Fitting a helical minibinder to a Rieske protein

A binder for this site on a bacterial Rieske (2Fe-2S) protein had to fit helices against an uneven surface of strands and loops. Prolines, tryptophans and a valine offered nonpolar contact, but they lay among histidines, charged groups and other polar side chains that are costly to strip of water unless given new partners.

The target sequence, possibly one domain of a larger protein, was: MGEFIKAINKSDVPANEGRVIEVKGKQIALFNVEGKICAIDNICVHRGGPLGEGSLDGTIVTCPWHGWQYDVTTGVSPVNPAAKVQTFPCKVEGNDILVEV

The starting minibinder, of 72 residues, was: SNAEDARRFLRLIRQMERALRILRRKNPKAARNFEEILEGFKREFRENPIPTREQLEDLAYALYVVRYNAAQ

Computed backbone of the complex, before any changes:
């Protein structure tokens, strides 16, 4: 059982963009999917590429290093369902995005 | 062998370029992302024209992902 910790201002994550943040020493990738905030592990399972710096197309992020893709709502790759990153609960309170790690 | 690996790498580059031409017509944003990734592979090869097995595997998978996206 974790607690929700403020990660970043909502206004700092424009629609259809991602950001890398750190909560309790864990790198988290946050994505704004048309107003909904999704949080996944920032570390691509392939070689550790930074998913939060990747391009977001709908719910699919593409890792900028070697092109591995993940659905940010589930953490699962649409191309290779065996590839998965952890998702994290998050919520918005006013202009605060909070994440439970 | 090193020569076989270099030929395979270059063949994958050409295949990636062809797949990206298709993807660009359908999803130019996605294509730009993969074009940047491809340029990274090309730079690595220019710096050292003996690719590792990992580089070959990474490029082959990237090609597979581009083709997957082009088929959507």
């Amino acid at each position: 059982m974790g607690e929700f910790i403020k990660a970043i201002n909502k206004s700092d994550v424009p629609a259809n963009e991602g950001r890398v943040i750190e909560v309790k020493g864990k790198q988290i990738a946050l994505f704004n999917v048309e107003g909904k905030i999704c949080a996944i592990d920032n570390i691509c399972v392939h070689r550790g590429g930074p998913l939060g710096e990747g391009s977001l197309d709908g719910t699919i992020v593409t890792c900028p290093w070697h092109g591995w893709q993940y659905d940010v709502t589930t953490g699962v790759s649409p191309v290779n369902p065996a590839a998965k990153v952890q998702t994290f609960p998050c919520k918005v309170e006013g202009n605060d995005i909070l994440v439970e790690v | 062998s090193n020569a076989e690996d270099a030929r395979r790498f270059l063949r994958l580059i050409r295949q990636m370029e062809r797949a990206l031409r298709i993807l660009r017509r359908k999803n130019p944003k996605a294509a730009r992302n993969f074009e940047e990734i491809l340029e990274g592979f090309k730079r690595e090869f220019r710096e050292n024209p003996i690719p590792t097995r990992e580089q070959l595997e990474d490029l082959a998978y990237a090609l597979y992902v581009v083709r997957y996206n082009a088929a959507q």

All structures and changes in binding described here were computed, and none was measured experimentally.

At the start, the binder's second helix laid Phe34 on the target's Thr62 and Gly67, and Ile37 and Phe41 on the target loop from Pro64 to His66. From the third helix, Asp58 formed a hydrogen bond to the target's His46 and a salt bridge to its Arg47, while residues farther along met the target's Trp68, Gln69, Pro78 and Val79. Each mutant was made from the working design, the best so far, and compared with it.

With glutamine in place of the binder's Ala30, the first mutant was predicted to bind more tightly. Alanine, in the second helix, had made no steady contact, whereas glutamine hydrogen-bonded to Thr62 and Gln69 on the target's strands. The longer side chain probably helped by reaching surface that a methyl group could not. This mutant became the working design.

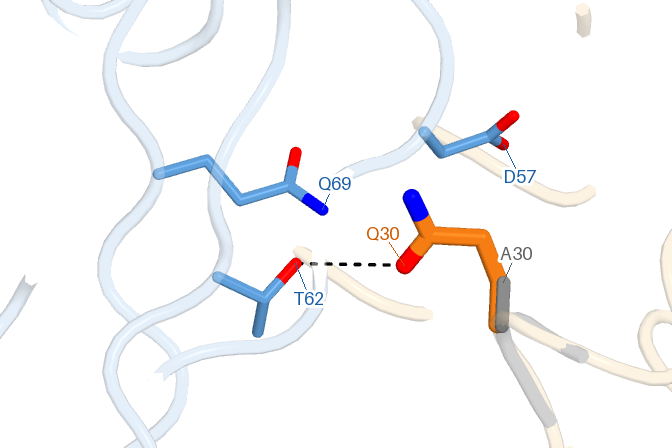
Glutamine (orange) in place of the binder's Ala30 (gray), with the target's Asp57, Thr62 and Gln69 in blue. Here and below, any dashes link polar atoms that lie close in one sampled model; a bond that most other predictions lack is treated as absent in the text.

Tyrosine in place of the binder's Asn33, together with isoleucine in place of its Tyr64, lowered the predicted affinity. Asn33 had hydrogen-bonded to the target's Ser55; tyrosine bonded to that residue's backbone and spread over Gly54, Ser55, Thr62 and Pro64. In the third helix, however, isoleucine only grazed the target's Val79, on which Tyr64 had rested, and the binder's Gln30 lost its bond to the target's Gln69. Neither swap could be blamed individually, and both were dropped.

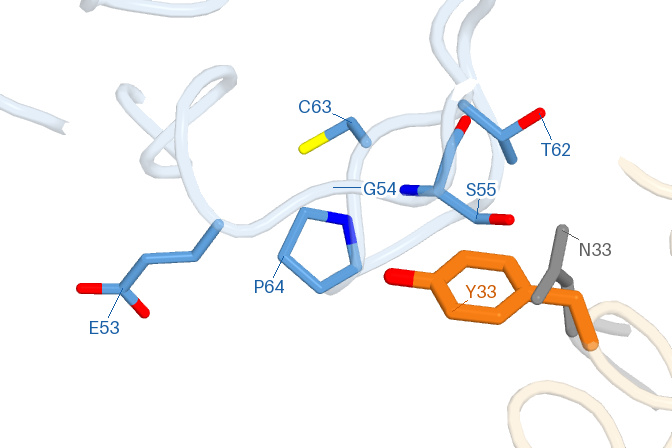
Tyrosine in place of the binder's Asn33, with target residues including Gly54, Ser55, Thr62 and Pro64.

Phenylalanine in place of the binder's Tyr61 left the predicted affinity about the same. Either ring lay against the target's Trp68, suggesting that the hydroxyl added little to this aromatic contact. The working design kept tyrosine.

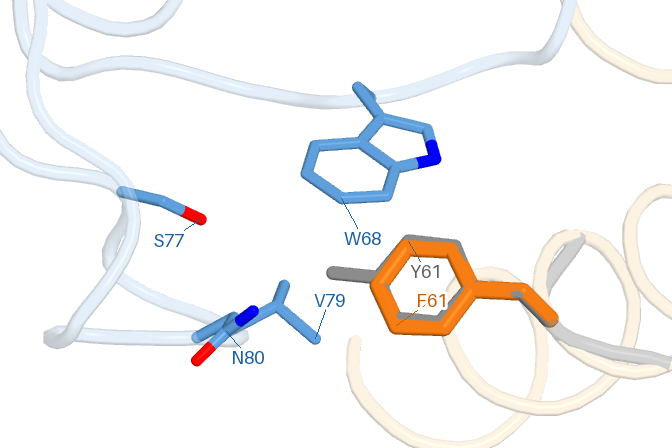
Phenylalanine in place of the binder's Tyr61, with the target's Trp68, Ser77, Val79 and Asn80.

Threonine in place of the binder's Val65 gave a higher predicted affinity. Valine, in the third helix, had touched the target's Gln69 and Val79. Threonine kept only the Gln69 contact, while the binder's Tyr61 gained one with Val79. Threonine resembles valine in shape but trades a methyl for a hydroxyl, which may have suited the neighboring amide, although no hydrogen bond appeared. The swap was carried forward.

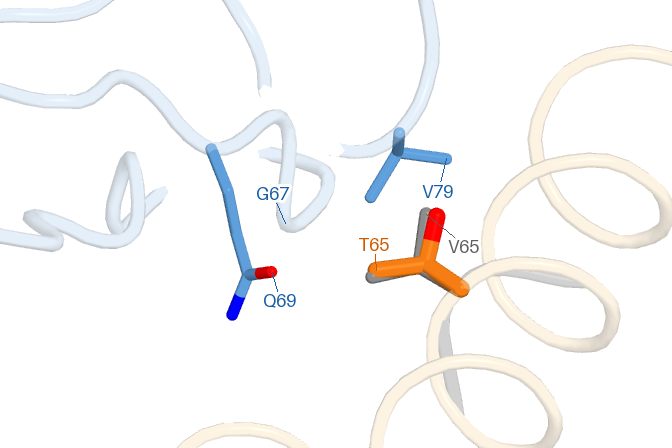
Threonine in place of the binder's Val65, with the target's Gly67, Gln69 and Val79.

A mutant with isoleucine in place of the binder's Phe34 was predicted to bind far more weakly. The ring had covered the target's Thr62 and Gly67, whereas isoleucine merely brushed the target's Gln69. The binder's Gln30 also lost both hydrogen bonds, although its Asn33 settled against the target's Ser55. Glycine leaves backbone exposed, and a flat ring probably covered that patch as a shorter, branched chain could not. Phe34 stayed.

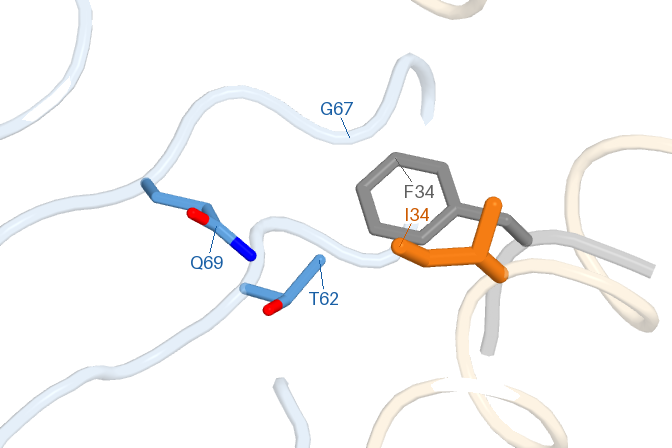
Isoleucine in place of the binder's Phe34, with the target's Thr62, Gly67 and Gln69.

With arginine in place of the binder's Tyr68 and leucine in place of its Asn69, predicted affinity fell sharply. Arginine preserved tyrosine's hydrogen bond to the backbone of the target's Pro78 and its contact with Val79, but no longer lay against the proline. Leucine could not reproduce asparagine's hydrogen bond to the target's Gln69 and hardly met that residue. The binder's Thr65 also lost contact with it, and Gln30 lost its bond to the target's Thr62. Disruption of this polar cluster was a plausible cause, and the pair was discarded.

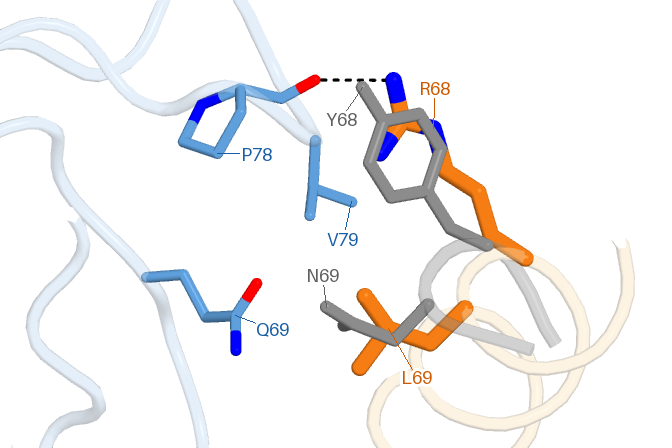
Arginine and leucine in place of the binder's Tyr68 and Asn69, with the target's Gln69, Pro78 and Val79.

Alanine in place of the binder's Asn33, combined with phenylalanine in place of its Tyr61, raised the predicted affinity. Alanine gave up the hydrogen bond to the target's Ser55, and phenylalanine retained the contacts with the target's Trp68 and Val79. The binder's Ile37 gained contact with the target's Pro64, while Gln30 lost both hydrogen bonds. Alanine favors helices and may have let this one settle differently, but the contacts gave no clear explanation. Phenylalanine alone had been neutral before Thr65 was introduced, so the credit could not be firmly divided. Both swaps entered the working design.

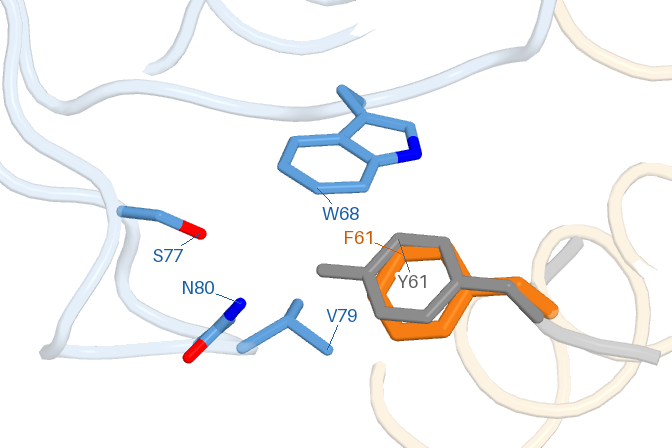
Phenylalanine in place of the binder's Tyr61, with the target's Trp68, Ser77, Val79 and Asn80.

Leucine in place of the binder's Gln30 made no appreciable difference to predicted binding. Glutamine by now rested against the target's Asp57, while leucine only skimmed the target's Thr62 and Gln69. An amide was apparently not essential here in this design, but glutamine was retained.

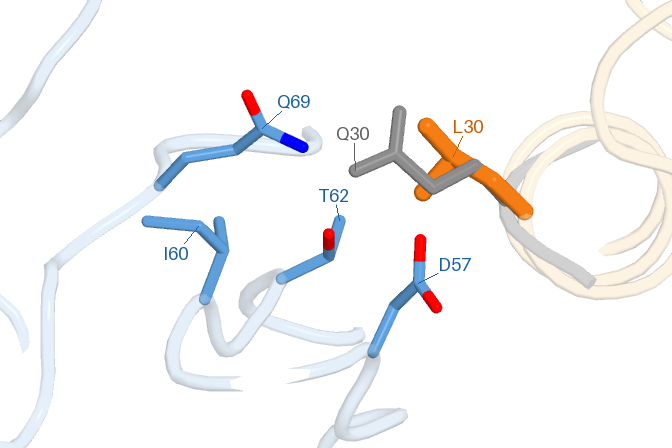
Leucine in place of the binder's Gln30, with the target's Asp57, Ile60, Thr62 and Gln69.

Arginines in place of the binder's Tyr68 and Gln72 left predicted affinity essentially unchanged. Arg68 kept the bond to the target's Pro78 backbone and the contact with Val79, and neither residue at the binder's terminal position 72 engaged the target steadily. The binder's Gln30 gained hydrogen bonds to the target's Asp57 and Gln69. This tolerance of Arg68 pointed to Leu69 as the likelier cause of the earlier loss, though the backgrounds differed. Neither arginine was kept.

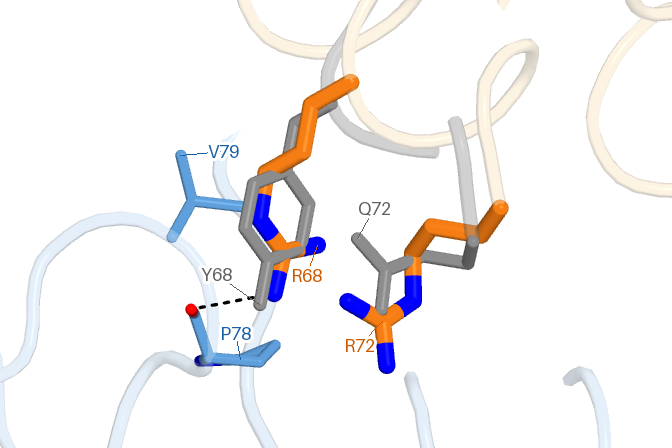
Arginines in place of the binder's Tyr68 and Gln72, with the target's Pro78 and Val79.

With glutamine in place of the binder's Asn69, the mutant was predicted to bind about as tightly as before. The longer amide still hydrogen-bonded to the target's Gln69 and also lay against it, and the binder's Gln30 again bonded to the target's Asp57 and Gln69. Either amide seemed able to serve, and asparagine remained.

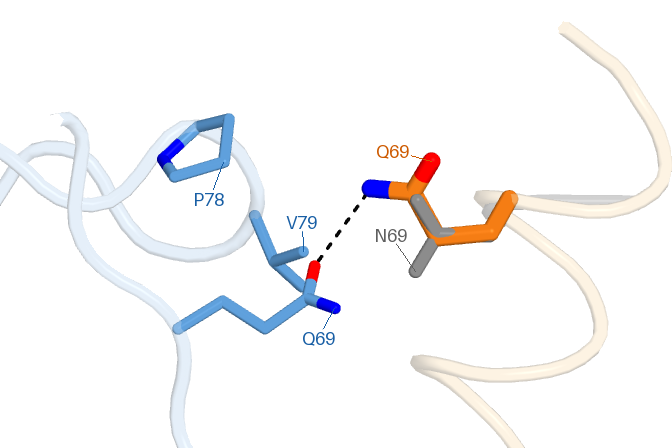
Glutamine in place of the binder's Asn69, with the target's Gln69, Pro78 and Val79.

Glutamine in place of the binder's Ala62 made the predicted affinity much lower. Alanine, in the third helix, had scarcely touched the target's His66, whereas glutamine pressed against it. The added contact did not itself explain the loss, but the larger side chain may have crowded the histidine or buried an amide without a partner. The working design kept alanine.

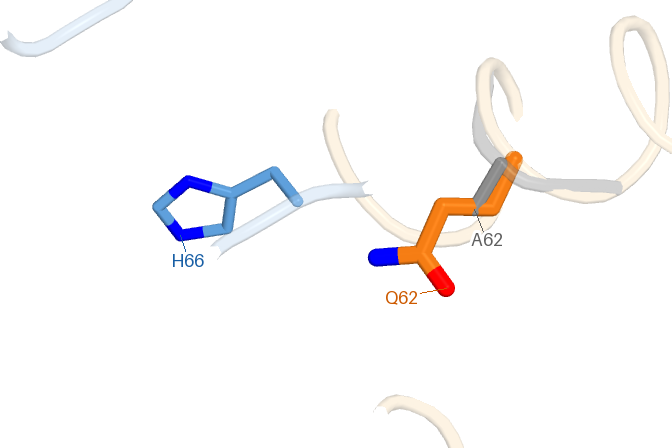
Glutamine in place of the binder's Ala62, with the target's His66.

Predicted binding held steady with phenylalanine in place of the binder's Gln30. The ring kept the contact with the target's Asp57 and reached its Ile60, and the binder's Lys29 came to rest on the target's Leu56. Since glutamine, leucine and phenylalanine performed alike, reach may have mattered more here than particular chemistry. The swap was not adopted.

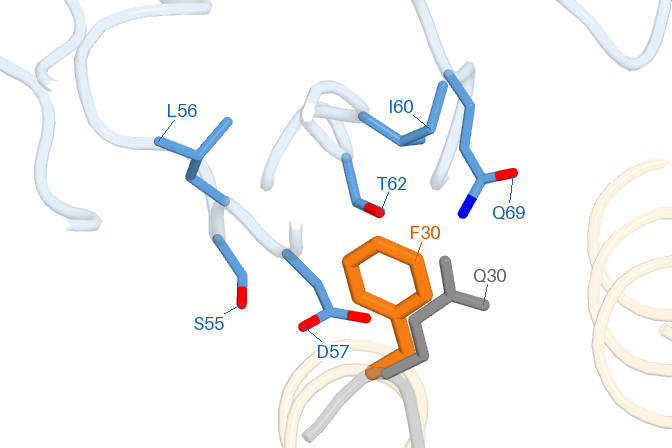
Phenylalanine in place of the binder's Gln30, with target residues including Asp57, Ile60, Thr62 and Gln69.

Phenylalanine in place of the binder's Lys29 produced no clear shift in predicted affinity. Lysine, early in the second helix, had hydrogen-bonded to the backbone of the target's Leu56; the ring instead lay across Ser55, Leu56 and Asp57. The new packing may simply have offset the lost bond, and lysine stayed.

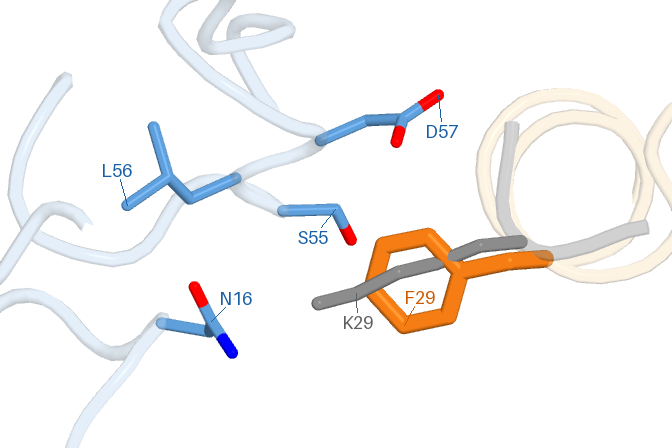
Phenylalanine in place of the binder's Lys29, with the target's Asn16, Ser55, Leu56 and Asp57.

Aspartate in place of the binder's Asn48 was neutral for predicted binding. Neither side chain at this loop position made steady contact with the target, so the added charge presumably faced water. The working design was unaltered.

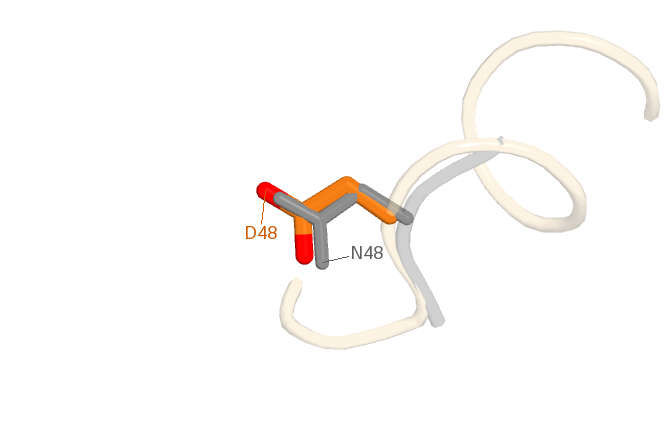
Aspartate in place of the binder's Asn48, with no target residue close enough to be drawn.

Histidine in place of the binder's Asn27 and arginine in place of its Glu54 together left predicted affinity where it had been. Histidine, in a loop, lost asparagine's hydrogen bond to the target's Asp57. Arginine lay against the target's Arg47 as glutamate had, but brought like charges together. Possibly in compensation, the binder's Lys29 gained a bond to the backbone of the target's Asn16 and contact with Leu56, and Gln30 bonded to the target's Gln69. Neither swap was carried forward.

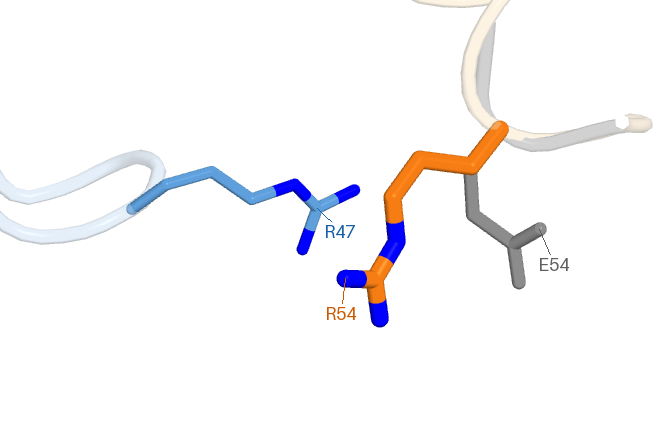
Arginine in place of the binder's Glu54, with the target's Arg47.

A mutant with leucine in place of the binder's Tyr68 roughly matched the working design in predicted affinity. Leucine lost the hydrogen bond to the target's Pro78 backbone but still rested on Val79. That contact, shared by tyrosine, arginine and leucine, appeared to be enough. Tyrosine was kept.

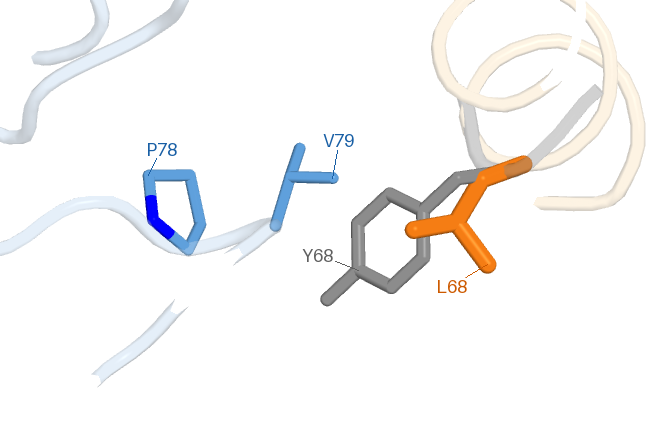
Leucine in place of the binder's Tyr68, with the target's Pro78 and Val79.

The best design overall carried Gln30, Ala33, Phe61 and Thr65. It had a confidently modelled interface and was predicted to bind far more tightly than the starting minibinder.

Its sequence was: SNAEDARRFLRLIRQMERALRILRRKNPKQARAFEEILEGFKREFRENPIPTREQLEDLAFALYTVRYNAAQ

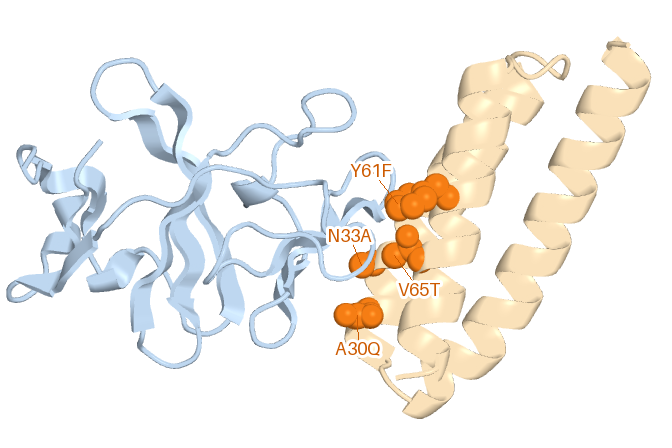
The final complex, with the target pale blue, the binder pale orange and the side chains that differ from the start as orange spheres.

For this target, the predictions favored a flat ring at binder position 34 over the target's Thr62 and Gly67, an aromatic at 61 against its Trp68 and Val79, and a small residue at 62 beside its His66. Around the target's Gln69, they favored threonine at binder position 65 and an amide at 69. Binder position 30 preferred glutamine to alanine and later accepted other large side chains, and alanine at 33 was favored in combination with Phe61. The binder's Ile37, Phe41 and Asp58 held the target's histidine-bearing loops in the final model but were never varied, while positions 29, 48 and 68 tolerated different chemistry. The clearest swaps to avoid were isoleucine at 34 and glutamine at 62, along with the pairings of Arg68 with Leu69 and Tyr33 with Ile64.